# Mutating a nanobody against an acyl carrier protein

The target was an acyl carrier protein from Tissierellales, or possibly one domain of it. No binder described here was made or assayed, and all structures and binding effects are predictions.

Target sequence: MDKKEIVQSLKKIFSKYFNIDEEFKEENFDKALTGFFSFDYSDLVYLYILIEEIFNITIDGRQLREYRFNTVNGIVKVVMESMPI

Starting nanobody: QVQLQESGGGLVQAGGSLRLSCAASGSTISNYLVGWYRQAPGKEREFVAAIYRDVLIFYADSVKGRFTISRDNAKNTVYLQMNSLKPEDTAVYYCAVDVGRRGAKRYWGQGTQVTVSS

Predicted complex (target, then binder):
Amino acid sequence: MDKKEIVQSLKKIFSKYFNIDEEFKEENFDKALTGFFSFDYSDLVYLYILIEEIFNITIDGRQLREYRFNTVNGIVKVVMESMPI
Amino acid sequence: QVQLQESGGGLVQAGGSLRLSCAASGSTISNYLVGWYRQAPGKEREFVAAIYRDVLIFYADSVKGRFTISRDNAKNTVYLQMNSLKPEDTAVYYCAVDVGRRGAKRYWGQGTQVTVSS
Repeated sequence: MDKKEIVQSLKKIFSKYFNIDEEFKEENFDKALTGFFSFDYSDLVYLYILIEEIFNITIDGRQLREYRFNTVNGIVKVVMESMPI
Repeated sequence: QVQLQESGGGLVQAGGSLRLSCAASGSTISNYLVGWYRQAPGKEREFVAAIYRDVLIFYADSVKGRFTISRDNAKNTVYLQMNSLKPEDTAVYYCAVDVGRRGAKRYWGQGTQVTVSS
């Protein structure tokens, strides 16, 4: 699964589960989910669960300690790094 | 039905350190999101840090690099190590546990006062 496919899947998740549509665009992909996108940390946990289920991956906790999971671009990188070979 | 008790607050000079504890009883919190929040007088309660199991750790920008959240599941306790404290860190600090999906049920502790003198 390439980066463009991951972004399209995230767009659907943000739209369906978080009601975020027009704000989901490339200029905002380095902005904090807990800032610009107004996520609380329960939303981030829910997003984490959805991502593991939808992408069928297990995310290594060490990747999350660098708080990469708080931007769309960070999530894309975490998903790509967590995919099986 | 979770009960939370914070401890470790107090008065400290700027640049000092404190360690807050959030001890839970009534239910095990190891599989729930546990967070620290703070409220200064006249301000809204704001997020400080949160931990979900040993996987997700989050910090507010204002505390990154200074505060460390951790947990001891054997003691059913979450900690907040606060270093390099500043006067703007002065607040009542609350822990909270989110149970259920998307934090549908949140339990709060009573809070502990942290006062940082200049």

The starting nanobody had no reliably modelled position on the target. It served as the first working design, the best so far, on which each step was built and against which it was judged. Residues are numbered sequentially along each chain, not by an antibody scheme. Mutations are always in the binder, mostly named by their binding loop (CDR1, CDR2 or CDR3).

Step 1. Val55Ser and Phe58Tyr each introduced a hydroxyl into CDR2, where neither old residue had a known partner. Computed binding stayed about level, and the pair was set aside. The placement remained too uncertain to assign contacts.

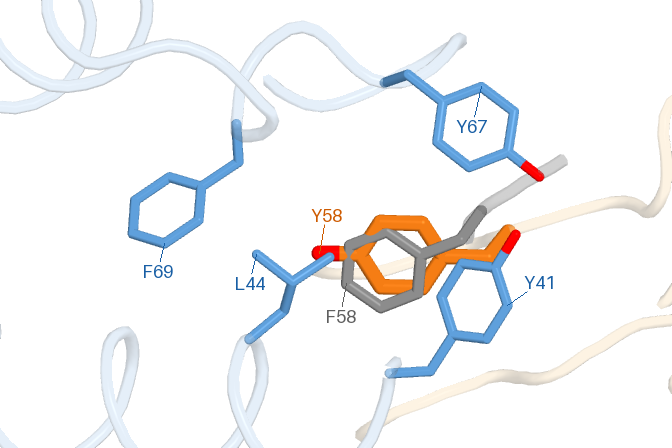
Phe58Tyr with target Tyr41, Leu44, Tyr67 and Phe69; in close-ups the old side chain is gray, the new one orange and the target's residues blue. These views use one predicted model apiece and draw its polar contacts as dashes; the text counts only contacts that most of the models share.

Step 2. Ala50Trp and Phe58Arg brought bulk and positive charge to two CDR2 positions with no established contacts. The modelled interface deteriorated, so both were dropped. With no trustworthy pose, the cause was unclear.

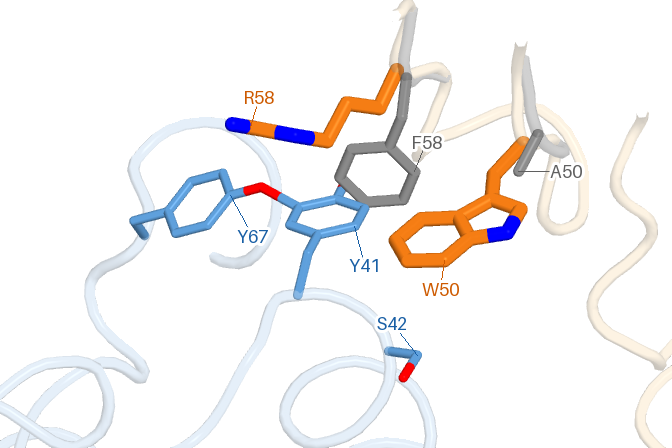
Ala50Trp and Phe58Arg with target Tyr41, Ser42 and Tyr67, the old binder overlaid on the new pose.

Step 3. In CDR3, also without defined partners, Asp98Lys reversed a charge and Arg102Ser removed one. The pair was expected to hurt binding and was discarded. No dependable contacts emerged to explain why.

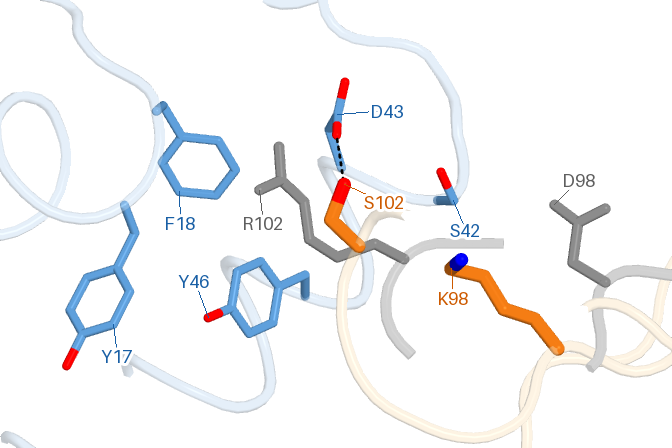
Asp98Lys and Arg102Ser with target Tyr17, Phe18, Ser42, Asp43 and Tyr46.

Step 4. Leu56Ile and Ile57Val reshaped two hydrophobic CDR2 residues whose contacts were unknown. Predicted binding hardly moved, and the working design stayed. This model did, however, place Ile56 against target Tyr48, Gly61 and Leu64, suggesting a hydrophobic patch within reach. Val57 made no consistent contact.

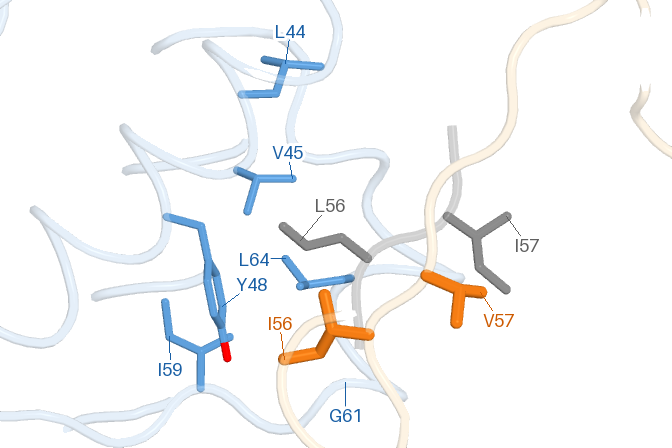
Leu56Ile and Ile57Val with target Val45, Tyr48, Gly61 and Leu64.

Step 5. Leu56Arg put a charge in place of the same unplaced leucine. Computed binding went down, and leucine was retained. The pose was unresolved, but if this position faced the patch seen in step 4, a charged group would plausibly have suited it poorly.

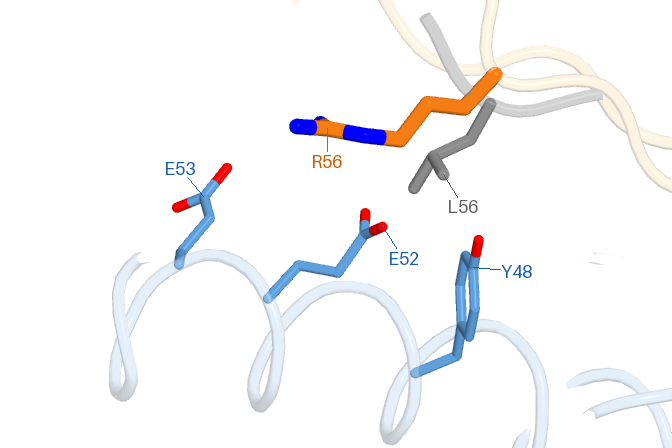
Leu56Arg with target Tyr48, Glu52 and Glu53, the old binder overlaid on the new pose.

Step 6. Tyr52Lys exchanged a CDR2 ring with no assigned partner for a flexible, charged chain. The modelled interface worsened, and tyrosine stayed. Loss of a broad packing surface may have mattered, though no reliable pose showed it.

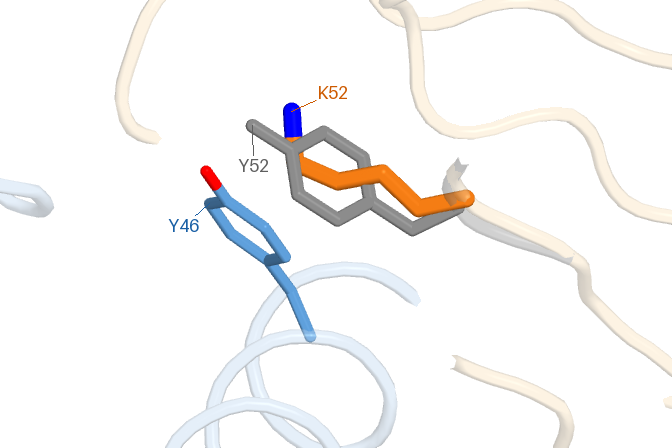
Tyr52Lys with target Tyr46, the old binder overlaid on the new pose.

Step 7. Leu33Tyr in CDR1 accompanied Tyr52Pro in CDR2, both at positions lacking known contacts. Together they were expected to weaken binding and were not kept. The binder remained unplaced, and their effects could not be separated.

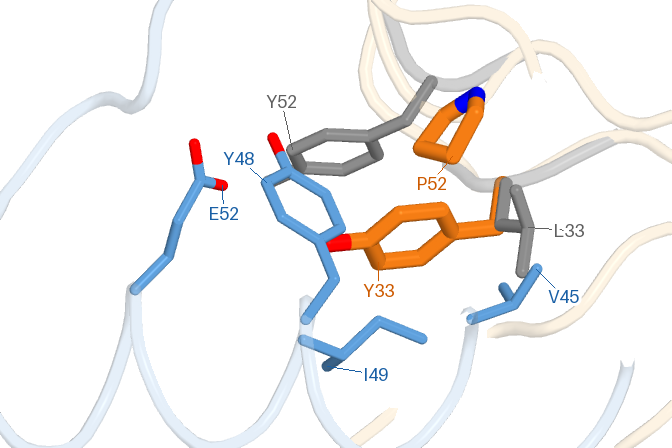
Leu33Tyr and Tyr52Pro with target Val45, Tyr48, Ile49 and Glu52, the old binder overlaid on the new pose.

Step 8. Leu33Tyr was next paired with Phe58Asn, which swapped a ring for a small amide; neither old residue had a settled partner. Computed binding fell, and the pair was rejected. The uncertain model could not distinguish crowding at 33 from lost packing at 58.

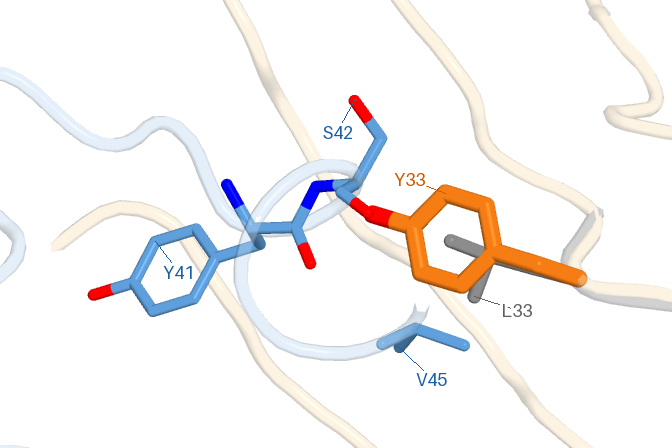
Leu33Tyr with target Tyr41, Ser42 and Val45, the old binder overlaid on the new pose.

Step 9. Phe58Glu made CDR2 more acidic, while Arg106Lys preserved a CDR3 charge, again without prior contacts to compare. The modelled interface deteriorated, leaving the working design unchanged. No firm pose appeared, but this was the third polar, nonaromatic replacement at 58 to feature in a poorer design, hinting that the ring mattered.

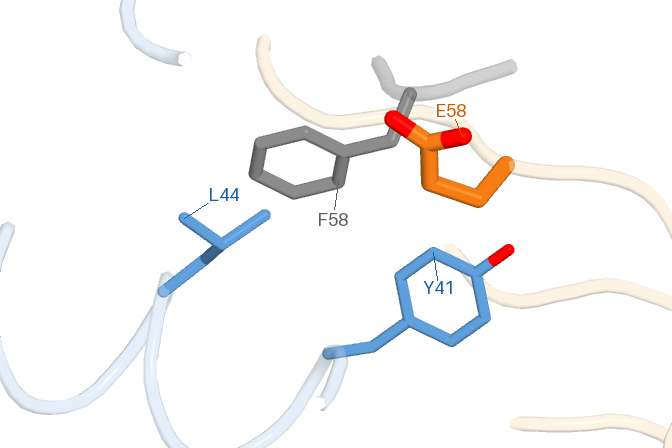
Phe58Glu with target Tyr41 and Leu44.

Step 10. Gly103Pro and Ala104Arg replaced two small CDR3 residues with no identified partners. Computed binding went up, and this became the working design, now with a defined pose. Arg104 formed a salt bridge with target Asp43, and both packed against target Tyr46 and made a backbone hydrogen bond to it. Pro103 only grazed target Tyr17 and Tyr46. The charge pair may have anchored the loop while proline stiffened it, but neither mutation was tried alone.

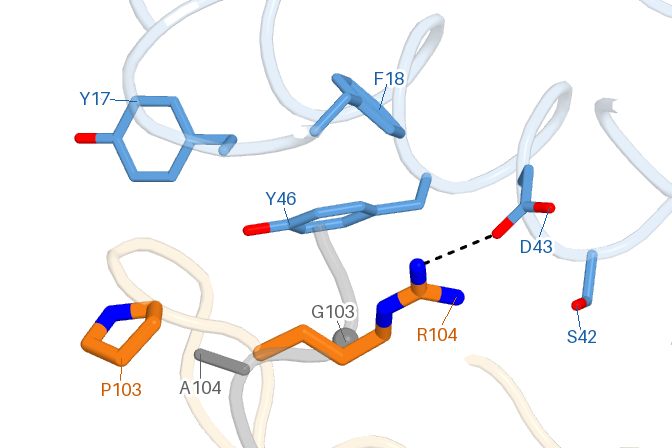
Gly103Pro and Ala104Arg with target Tyr17, Ser42, Asp43 and Tyr46, the old binder overlaid on the new pose.

Step 11. Leu56Trp enlarged a CDR2 side chain that now rested on target Tyr48, Gly61 and Leu64. It was expected to help binding and was carried forward. Trp56 kept Tyr48 and Leu64 and also reached target Leu44, Val45 and Phe69, while binder Val55 settled against Tyr48 and Gly61. Binder Arg104 traded its hydrogen bond to target Tyr46 for one to the backbone of target Ser42. Binder Arg106 lost its bond to Ser42, and binder Phe58 left Leu64. The broad indole ring probably covered the hydrophobic patch more fully than leucine or isoleucine could.

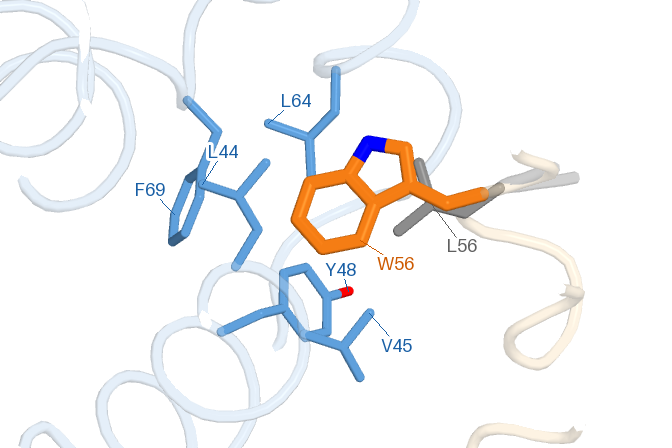
Leu56Trp with target Leu44, Val45, Tyr48, Leu64 and Phe69, the old binder overlaid on the new pose.

Step 12. Val55Trp in CDR2 came with Arg101Lys in CDR3. Val55 had touched target Tyr48 and Gly61, while Arg101 had made a backbone hydrogen bond to target Tyr46 and a salt bridge with target Glu53. The modelled interface improved, and both mutations joined the working design. Trp55 added target Leu64 to valine's contacts. Lys101 kept the hydrogen bond and packed on target Ile49 but lost the salt bridge. Binder Arg102 gained target Leu50, and binder Trp56 lost target Phe69. Extra hydrophobic burial may have driven the gain, though the credit could not be divided.

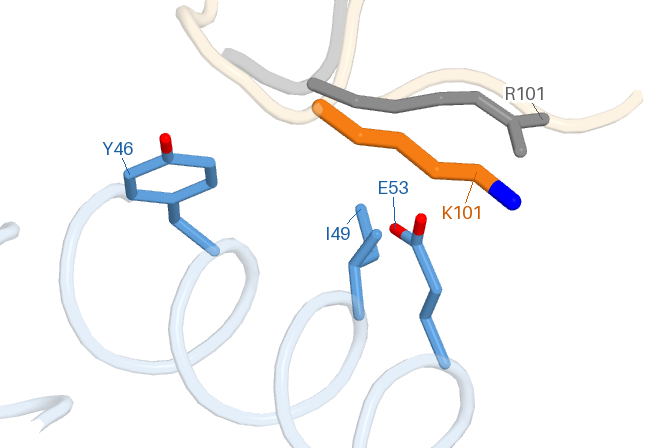
Arg101Lys with target Tyr46, Ile49 and Glu53.

Step 13. Tyr52Phe removed the hydroxyl from a ring lying on target Val45, Tyr48 and Ile49, and Lys105His altered a CDR3 residue with no lasting target contact. Computed binding was essentially unchanged, so neither was adopted. Phe52 kept the same partners and His105 found none, consistent with the flat result.

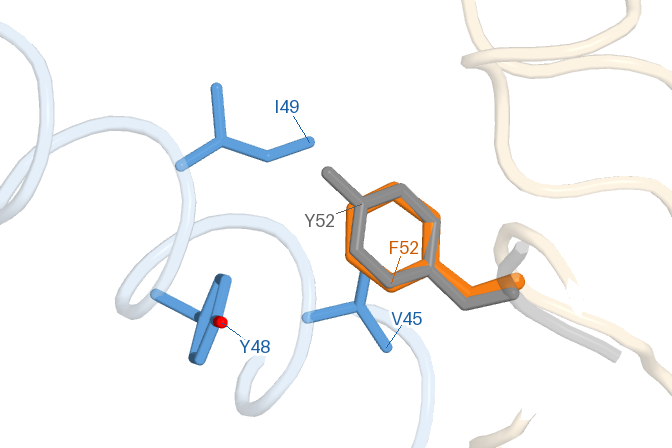
Tyr52Phe, made alongside Lys105His, with target Val45, Tyr48 and Ile49.

Step 14. Tyr52Phe was then tried alone, on the ring touching those same three target residues. It was expected neither to help nor to hurt, and tyrosine remained. All three contacts survived, suggesting that the ring did the work and the hydroxyl was dispensable.

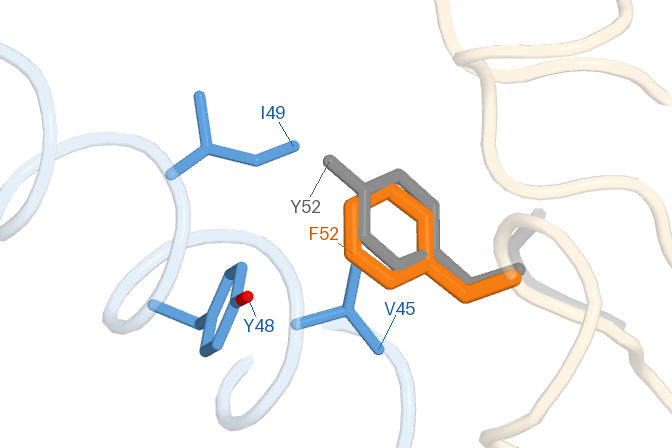
Tyr52Phe alone with target Val45, Tyr48 and Ile49.

Step 15. Phe58Trp enlarged a ring packed on target Tyr41 and Val45, while Tyr59Ile changed a CDR2 neighbour that did not consistently touch the target. The modelled interface held steady, and the pair was left out. Trp58 met the same two residues and Ile59 met none, so the extra ring area apparently found nothing new to cover.

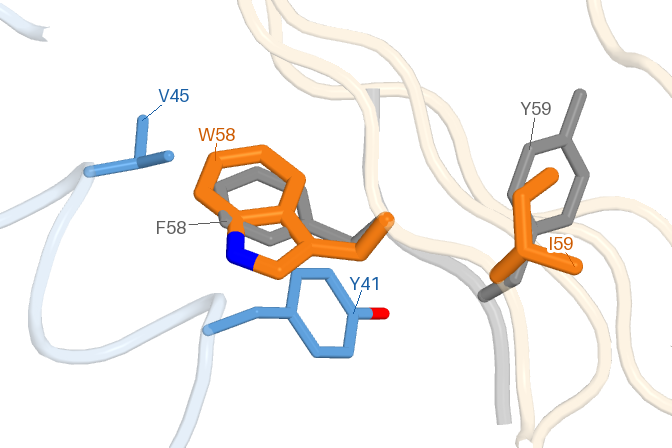
Phe58Trp and Tyr59Ile with target Tyr41 and Val45.

Step 16. Arg53Pro in CDR2 was combined with the reversion Lys101Arg. Arg53 had hydrogen-bonded to target Tyr48 and formed a salt bridge with target Glu52; Lys101 had contacted target Tyr46 and Ile49. Computed binding went down, and both were dropped. Pro53 made no stable contact, whereas Arg101 kept lysine's partners and regained the bridge to target Glu53. Binder Arg102 shifted from target Leu50 to Ile54. Losing Arg53's polar bonds was the likelier cause, although it was not isolated.

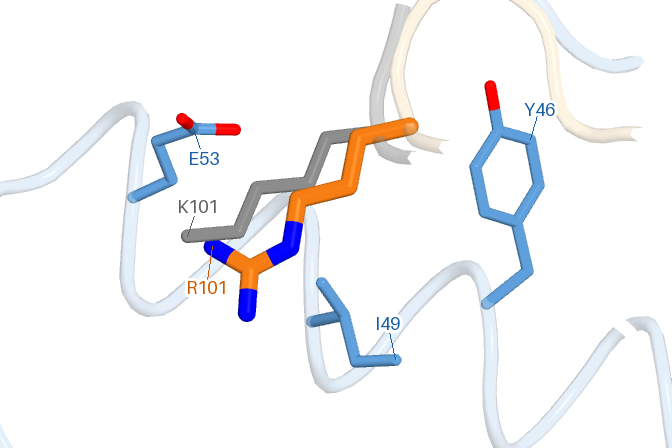
Lys101Arg with target Tyr46, Ile49 and Glu53.

Step 17. Leu33Pro changed a CDR1 residue packed on target Ser42 and Val45, and Phe58Ile replaced the ring on target Tyr41 and Val45. The modelled interface deteriorated sharply, and the pair was discarded. Pro33 touched Val45 and target Ile49 but left Ser42, Ile58 kept only Tyr41, and binder Arg104 regained its backbone hydrogen bond to target Tyr46. Thinner packing and a backbone strained by proline may both have contributed.

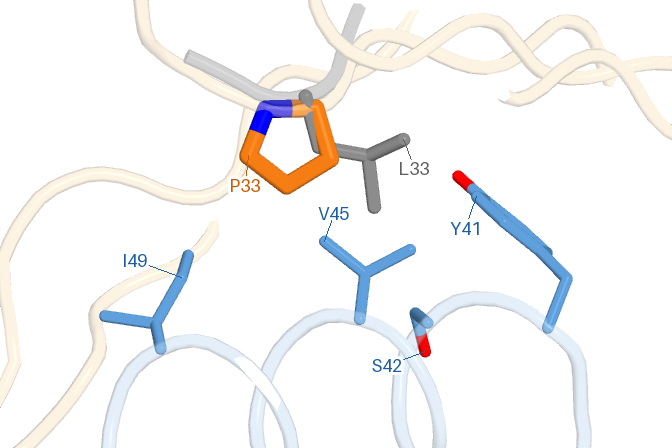
Leu33Pro with target Tyr41, Ser42, Val45 and Ile49.

The best design overall came from step 12 and carried Val55Trp, Leu56Trp, Arg101Lys, Gly103Pro and Ala104Arg. Its predicted binding was far better than the start's, and its interface was modelled with confidence.

Final nanobody: QVQLQESGGGLVQAGGSLRLSCAASGSTISNYLVGWYRQAPGKEREFVAAIYRDWWIFYADSVKGRFTISRDNAKNTVYLQMNSLKPEDTAVYYCAVDVGKRPRKRYWGQGTQVTVSS

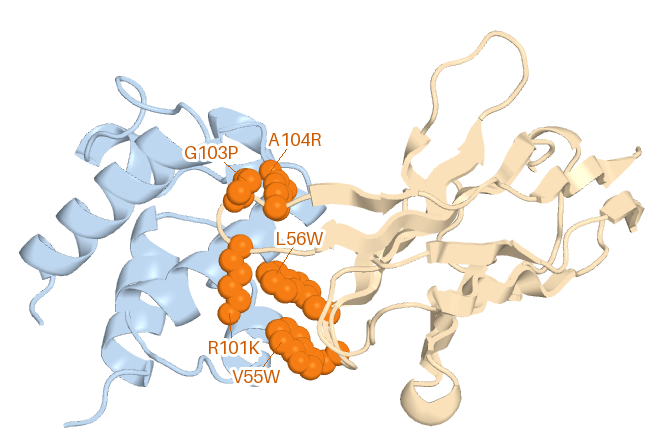
The final complex, with the target pale blue, the binder pale orange and side chains that differ from the start as orange spheres.

On this largely helical site, the predictions favor aromatic packing supported by positive charges. Binder position 56 preferred tryptophan, covering target Leu44, Val45, Tyr48 and Leu64, and a second tryptophan at 55 fitted beside it. Position 52 accepted tyrosine or phenylalanine over target Val45, Tyr48 and Ile49. Target Tyr41 was surrounded by binder Ala50, Phe58 and the framework residues Tyr37 and Phe47, with Tyr37 adding a hydrogen bond. Binder Leu33 covered target Ser42 and Val45.

The favored design also paired binder Arg53, Arg102 and Arg104 with target Glu52, Glu53 and Asp43, respectively, while binder Lys101 contacted target Tyr46 and Ile49. The predictions argue against a positive charge at binder position 52 or 56. More tentatively, since these mutations came in pairs, they argue against nonaromatic residues at 58, proline at 33, 52 or 53, and tyrosine at 33.